Q: The target is a fibronectin type-III domain-containing protein from Flavobacteriaceae, and the binder is an 83-residue minibinder.

Target sequence: MKRWILCLSLLCFSCDDITEVEDISEETLVVLAPVNDAVVITNNLTFTWEGVEAAETYHLQIATPNFASAVQIVKDTTLNTTSFATTLNNNSYQWRVRAEKSGYHTTYTTQNFRVEE

Starting binder: VKRYYLEEVHILPEYDDDPDENNWTVILLIREYDDDGPSRKYVMYFQNVKKPSEERLSEIEDLRESGEYYTLEEFRERFKELI

Predicted structure:
């Protein structure tokens, strides 16, 4: 008579891999458009950047005229995409975006631009 | 005399979660040159456009590689017809 001793290999489940969170803080986010000191000649824009491989989300902000002396934070949003479309009035702006994962993040990549439709 | 060159082109769906054939964006990065060399950068958007065909993509790349220059309005008109 064979007896199945289910001496729970289930204890191995509790010893499953410690899920280490990948620290992306040293990755660099590369923006594609609008580029620094650009003049955007359309009021409809798409902000776009290269994806960071390990990223879960991106945090994008837009300020006028810039973050240091902001009159307004025009956008403050978290995205799971590498682009963001919006309409902006003619003005001077600064935008920045960073990749985020589990409490880690890249530095912000920041660009100045102006809209002159 | 100012000259405007097509420096880069980016082509992407308007929204990643809405891949409609007619909901694409073309982004032109245009570099201004004056007598002192490269100067201002311009960005022009063509939004809600049809996804460019492979033939159109080849024509856009040929234009970018040509080093030909146009006015900003000529860029707008040319790309309006091309896309």
């Amino acid at each position: 008579m064979k007896r199945w001793i289910l001496c729970l290999s289930l204890l191995c489940f509790s010893c499953d891999d410690i899920t280490e969170v990948e620290d992306i803080s040293e990755e660099t986010l590369v923006v594609l458009a609008p580029v620094n000191d650009a003049v955007v000649i359309t009021n409809n824009l798409t902000f776009t950047w290269e994806g960071v491989e390990a990223a879960e989300t991106y945090h994008l902000q837009i300020a006028t005229p810039n973050f240091a002396s902001a009159v307004q934070i025009v956008k403050d949003t978290t995205l799971n995409t590498t682009s963001f479309a919006t309409t902006l009035n003619n003005n001077s702006y600064q935008w920045r975006v960073r990749a985020e994962k589990s409490g880690y993040h890249t530095t912000y990549t920041t660009q100045n631009f102006r809209v002159e439709e | 005399v100012k000259r405007y060159y097509l420096e880069e082109v980016h082509i992407l769906p308007e929204y990643d979660d809405d891949p409609d054939e007619n909901n694409w964006t073309v982004i032109l990065l245009i570099r201004e040159y004056d007598d002192d060399g490269p100067s201002r950068k311009y960005v022009m958007y063509f939004q809600n456009v049809k996804k460019p065909s492979e033939e159109r993509l080849s024509e856009i790349e040929d234009l970018r590689e040509s080093g030909e220059y146009y006015t900003l309005e000529e860029f707008r008109e040319r790309f309006k017809e091309l896309i």

How does the binder sit?

A: Its third strand runs alongside the target, with K41 and V43 forming backbone hydrogen bonds to target V39 and I41. Binder Y45 and Q47 continue along target residues 44–46, H10 and I27 meet target L32 and A33, and Y42, M44 and L72 gather around target I41. All structures and binding effects here are computed estimates that await experimental testing.

Q: The first variant is L29→V + V43→Y. L29 grazes target L32, A33 and V35, while V43 rests against target P34 and V40. What is the predicted verdict: tighter, looser or the same?

A: Much looser. Y43 adds target A33 and A38, but V29 has no steady contact, and binder H10 and I27 lose theirs. The ring may push its neighbors away, though the shorter residue 29 could also matter.

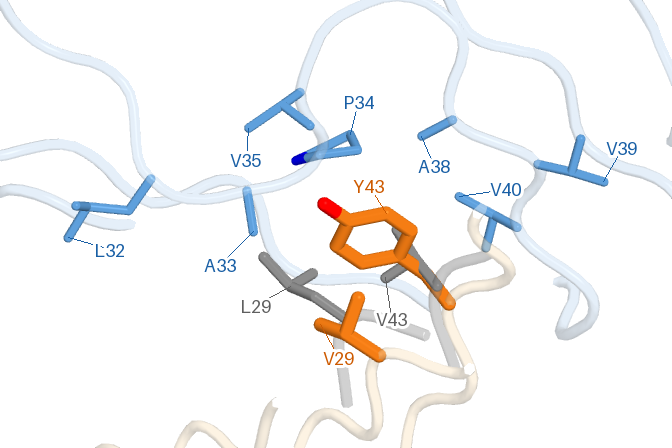
V43→Y and L29→V near target L32–V35 and A38–V40, with old side chains gray, new ones orange and target residues blue. Dashes in these pictures mark polar contacts in a single prediction; the discussion ignores those that don't recur across predictions.

Q: In E14→V + K41→S + V43→W, E14 skims target A85, K41 touches target V35, N36 and A38, and V43 meets target P34 and V40. How is it predicted to fare against the parent sequence?

A: Far worse. S41 keeps only its backbone bond. W43 reaches target A33 and A38 but leaves P34, and binder H10 and I27 again detach, suggesting that large rings fit poorly here.

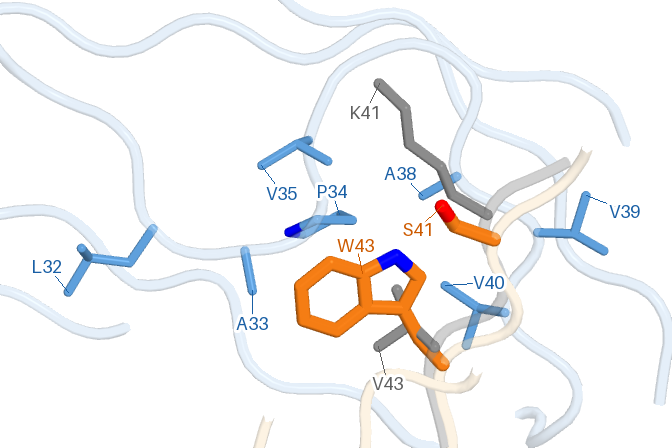
V43→W and K41→S beside target L32–V35 and A38–V40.

Q: Does V43→I alone, at that contact with target P34 and V40, do anything to predicted binding?

A: Yes, it strengthens it, and this becomes the parent sequence. I43 keeps those contacts and the backbone bonds while adding target A38. One extra carbon probably fills a small hydrophobic space, with the strand-friendly branching preserved.

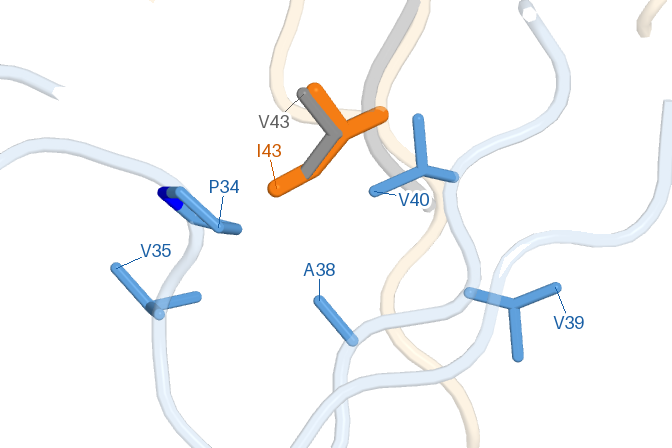
V43→I with target P34, V35 and A38–V40.

Q: Next is E14→R + Y45→E. E14 brushes target T46, S83 and A85; Y45 lies against target V40, L45 and T46. Is modelled binding tighter, looser or unchanged?

A: About unchanged, so the parent stays. R14 finds no steady partner. E45 gives up target V40 but bonds to the T46 side chain, while binder Q47 loses its hydrogen bonds. These changes may roughly cancel.

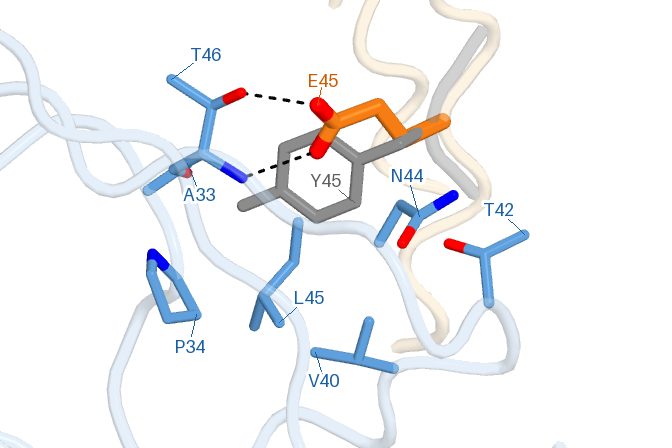
Y45→E among target V40, T42 and N44–T46.

Q: With L12→T + D16→Q, L12 starts in slight contact with target T46, T48 and S83, and D16 touches target T81. How does the prediction compare with the parent's?

A: About equal, and neither replacement is kept. T12 remains marginal, while Q16 hydrogen-bonds to target T82 and S83. Exposed polar bonds may gain little because water already satisfies those groups.

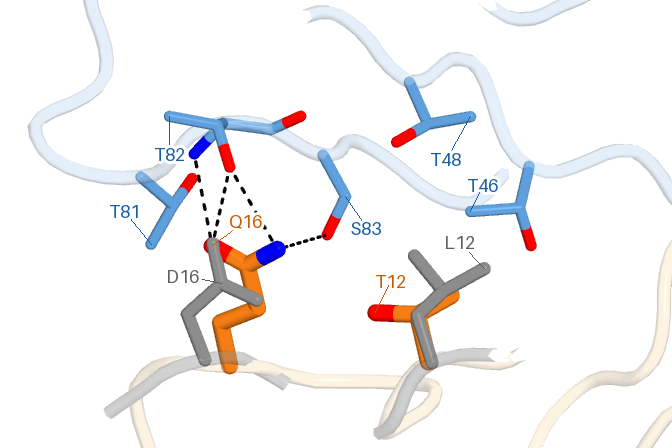
D16→Q and L12→T near target T46, T48 and T81–S83.

Q: Consider Y45→M + Q47→H. Y45 covers target V40, L45 and T46, and Q47 bonds to target L45 and T46. Is any effect on binding expected?

A: Not really, so the parent stands. M45 still touches target L45 and T46, and H47 bonds to the backbone of target N44. Tyrosine at 45 appears dispensable, at least alongside these other replacements.

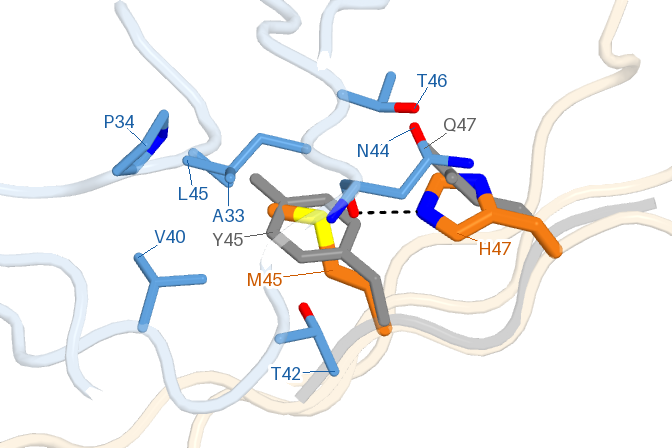
Y45→M and Q47→H beside target V40, T42 and N44–T46.

Q: In E14→R + M44→A + R76→P, E14 is peripheral, M44 leans on target I41, and R76 grazes target I41 and T42. What is the computed verdict?

A: Looser. A44 still touches target I41, R14 only skims target S83, and P76 has no steady contact. Alanine offers less hydrophobic surface and proline can disrupt the binder's second helix, so either could contribute.

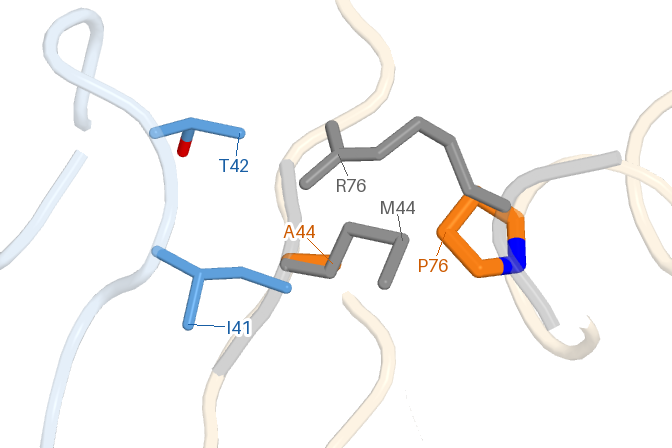
M44→A and R76→P near target I41 and T42.

Q: What about L12→S + I27→L + M44→T? L12 brushes target T46, T48 and S83, I27 meets target A33, and M44 meets target I41. How does it fare in the prediction?

A: Far worse, and the binder cannot be placed reliably. Two hydrophobic side chains become small and polar, which might undermine the sheet's contacts, but without a dependable structure the cause stays open.

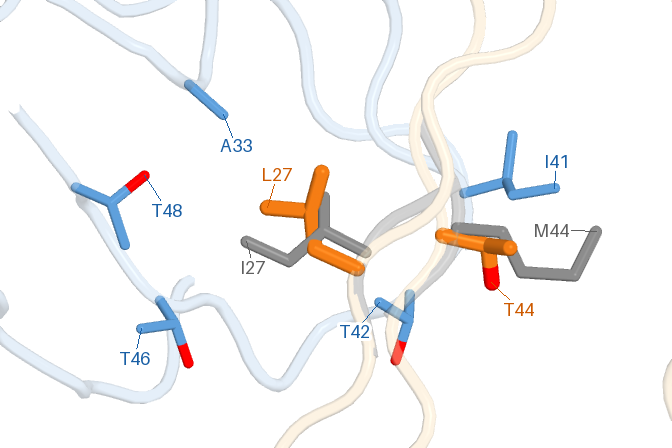
I27→L and M44→T with target A33, I41, T42, T46 and T48.

Q: L72, in the second helix, presses against target I41. Does L72→T change predicted binding?

A: Yes, it weakens it greatly. T72 has no steady target contact. Threonine is shorter, more polar and less suited to a helix, so it probably fails to complete the hydrophobic cover over target I41.

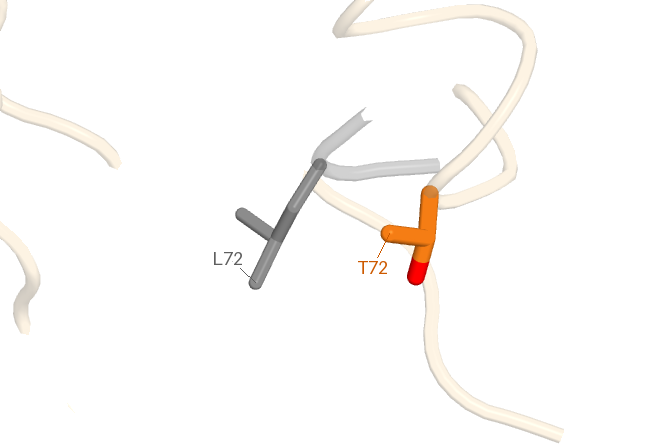
L72→T, with the old binder laid onto the new pose and no target residue close enough to draw.

Q: R76 only lightly meets target I41 and T42. Is R76→M expected to bind more tightly, more loosely or the same?

A: More loosely. M76 makes no steady contact. So faint an original contact hardly explains the loss; arginine may supply a useful polar group or support the binder's own structure.

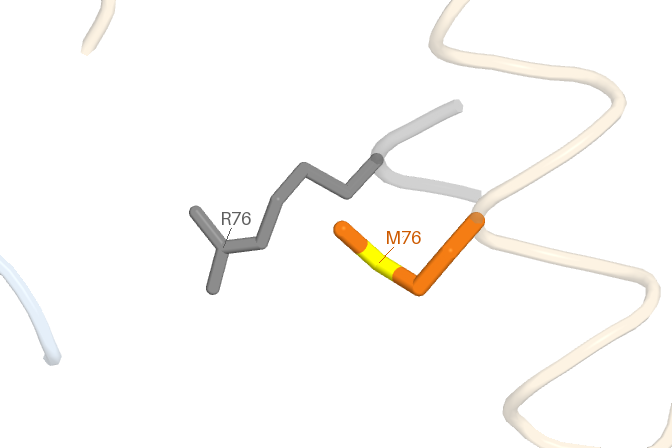
R76→M, with the old binder overlaid on the new pose and no target residue within drawing range.

Q: Now H10→Y + D17→N + Q47→N. H10 touches target L32, D17 has no steady partner, and Q47 contacts target N44, L45 and T46. How is it predicted to compare?

A: It fares better, and all three replacements enter the parent sequence. Y10 stays on target L32, N17 remains free, and N47 bonds to the backbone of target N44. Binder L12 settles against target T46 and T48. Tyrosine may cover the leucine better, but no single replacement can be credited.

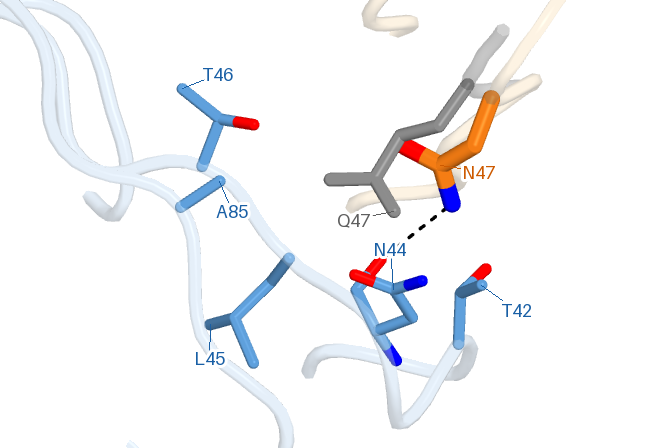
Q47→N near target T42, N44–T46 and A85.

Q: In E14→I + Y45→F, E14 skims target T82. Y45 touches target V40, T42, L45 and T46, and hydrogen-bonds to the T46 backbone. Does modelled binding change?

A: Yes, it strengthens, and both are carried forward. F45 loses that bond but adds target A33 and N44. I14 remains peripheral, while binder Y15 bonds to the backbone of target A85. A plain ring may suit this largely nonpolar patch, though I14 could share the benefit.

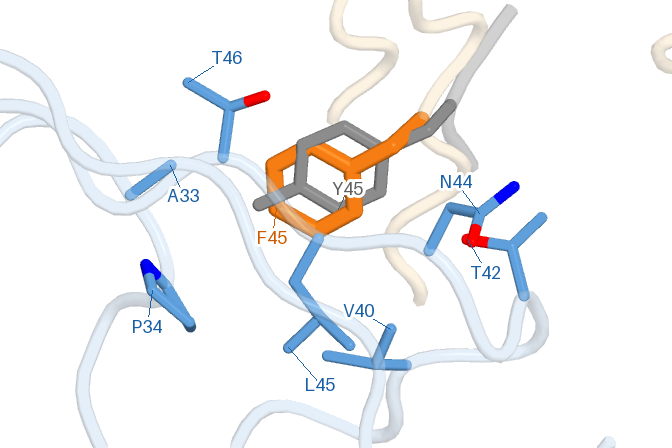
Y45→F among target A33, P34, V40, T42 and N44–T46.

Q: Take Y15→D + T25→S + K41→V. Y15 contacts target T81 and A85, T25 touches target T46, and K41 reaches target N36 and A38. What is the predicted verdict?

A: About the same, so the parent remains. D15 merely grazes target T81, but S25 bonds to target T46, and V41 meets target V35 while keeping the backbone pairing. New contacts may offset the lost ones.

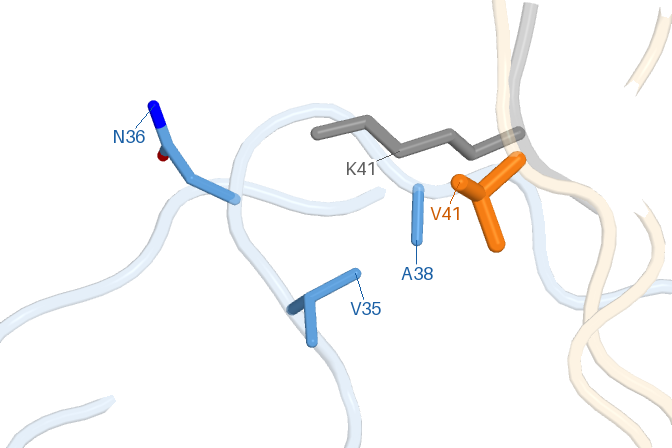
K41→V beside target V35, N36 and A38.

Q: In K41→H + Y42→F + M44→F, K41 bonds to target N36, Y42 spans target V39 and I41, and M44 touches target I41. How does this fare computationally against the parent?

A: Worse. H41 loses the bond to target N36, F42 retains only target V39, and F44 stays on target I41. Binder R76 loses a bond that the parent makes to the I41 backbone. Disturbed packing around that isoleucine is a plausible cause.

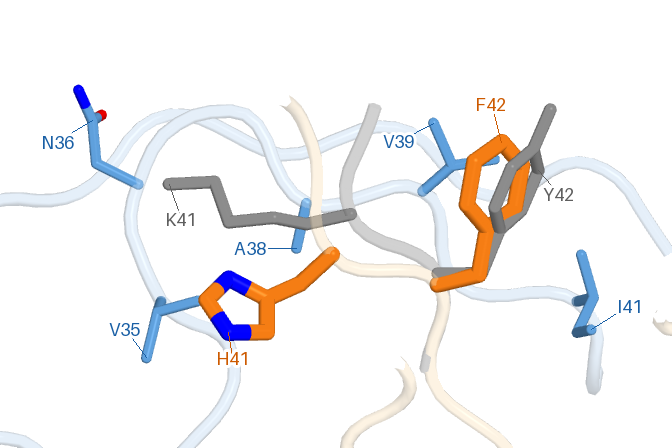
K41→H and Y42→F near target V35, N36, A38, V39 and I41.

Q: I27 rests on target A33, and Y42 covers target V39 and I41. Does I27→V + Y42→S have a predicted effect?

A: Yes, it weakens binding sharply. V27 hardly reaches target A33, S42 loses target V39, and binder K41 slips off target N36 and A38. Shrinking both side chains probably leaves hydrophobic surface uncovered.

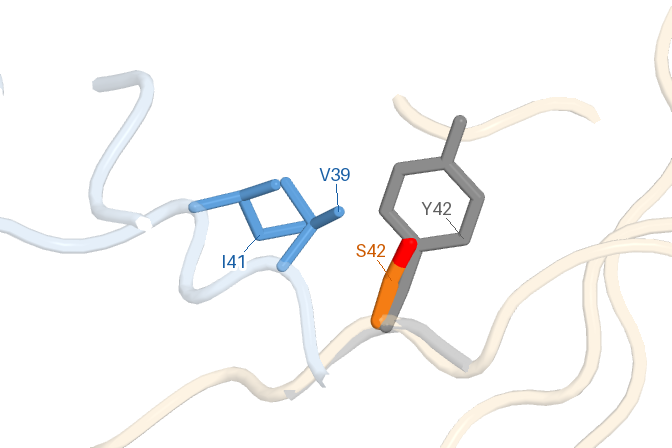
Y42→S with target V39 and I41.

Q: Next comes M44→L + F45→Y + P52→V. M44 meets target I41, F45 spans target A33, V40 and N44–T46, and loop residue P52 has no steady contact. Is it predicted tighter, looser or the same?

A: Much looser. L44 keeps target I41, V52 stays free, and Y45 regains its bond to target T46 but loses A33 and N44. Earlier parents tolerated tyrosine, so altered shape at 44 or the lost proline may contribute too.

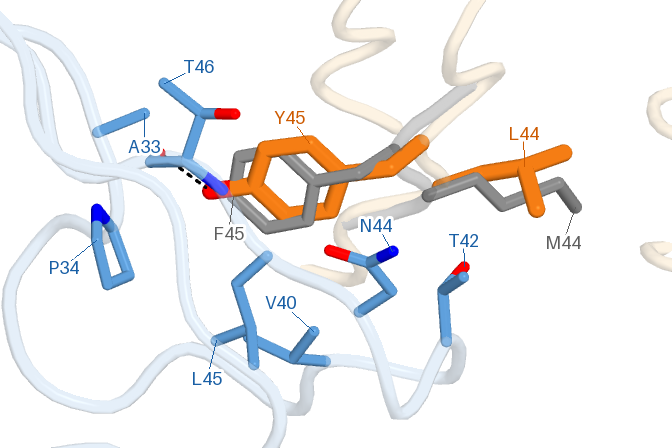
F45→Y and M44→L near target A33, V40, T42 and N44–T46.

Q: For Y10→E + L12→F + R76→K, Y10 touches target L32, L12 touches target T48, and R76 bonds to the backbone of target I41. How is it expected to fare?

A: Far worse. E10 loses its contact, F12 only grazes target T46, and K76 touches target I41 without the bond. Glutamate is a poor partner for leucine, but all three changes could be costly.

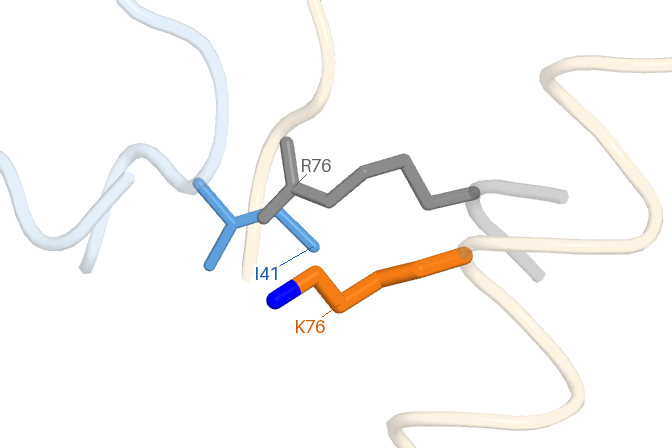
R76→K beside target I41, with the old binder laid onto the new pose.

Q: In P13→A + I43→L + N47→Q, P13 skims target S83, I43 fits against target P34, A38 and V40, and N47 bonds to target L45 and T46. Does predicted binding shift?

A: Yes, it weakens greatly, and no trustworthy binding arrangement emerges. Earlier parents carried Q47, which puts more suspicion on leucine's different branching or the loss of proline, without distinguishing them.

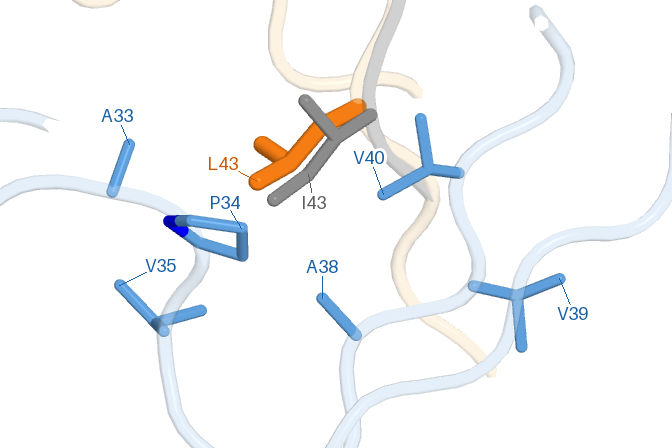
I43→L with target A33–V35 and A38–V40.

Q: In L12→I + I27→W + I43→V, L12 touches target T48, I27 touches target A33, and I43 meets target P34, A38 and V40. What is the modelled verdict?

A: Looser. I12 keeps its contact, and W27 reaches target L32 as binder Y10 loses it. V43 gives up target P34 and A38. That fits isoleucine's earlier advantage, although tryptophan may also crowd Y10.

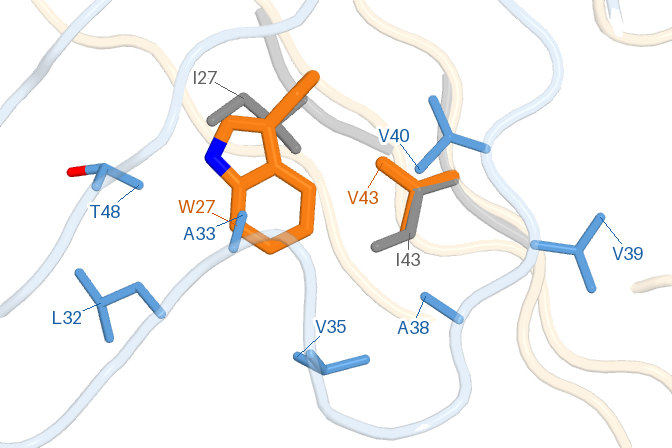
I43→V and I27→W near target L32, A33, V35, A38–V40 and T48.

Q: Which design comes out best overall?

A: The one carrying H10→Y + E14→I + D17→N + V43→I + Y45→F + Q47→N. It is predicted to bind far better than the start, with a confidently modelled interface.

Final binder: VKRYYLEEVYILPIYDNDPDENNWTVILLIREYDDDGPSRKYIMFFNNVKKPSEERLSEIEDLRESGEYYTLEEFRERFKELI

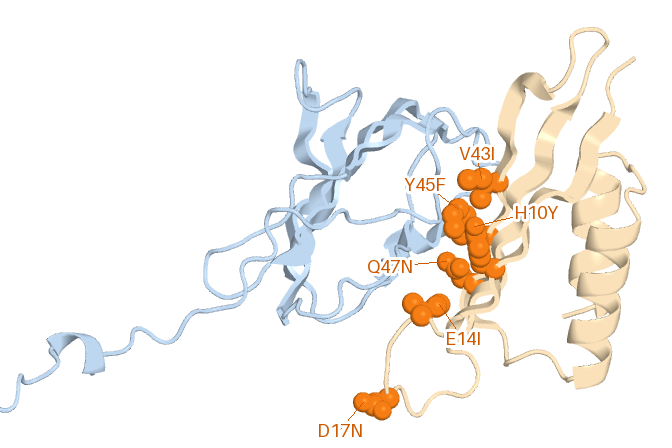
The final complex, with the target pale blue, the binder pale orange and side chains that differ from the start as orange spheres.

Q: What does this target want from a binder?

A: The predictions favor a strand that pairs with the backbone of target V39 and I41, flanked by fitted hydrophobic side chains. Single replacements give the clearest support: isoleucine at binder position 43 against target P34, A38 and V40, leucine at 72 against target I41, and arginine at 76.

Combined replacements suggest keeping binder Y42 and M44 around target I41, Y10 on target L32, and I27 on target A33. The best design has F45 and N47 along target residues 44–46, though both positions tolerate alternatives, as does 41. The predictions discourage large rings at 43, small polar residues at 42 or 72, and glutamate at 10, while extra hydrogen bonds near target T82 and S83 bring no evident gain.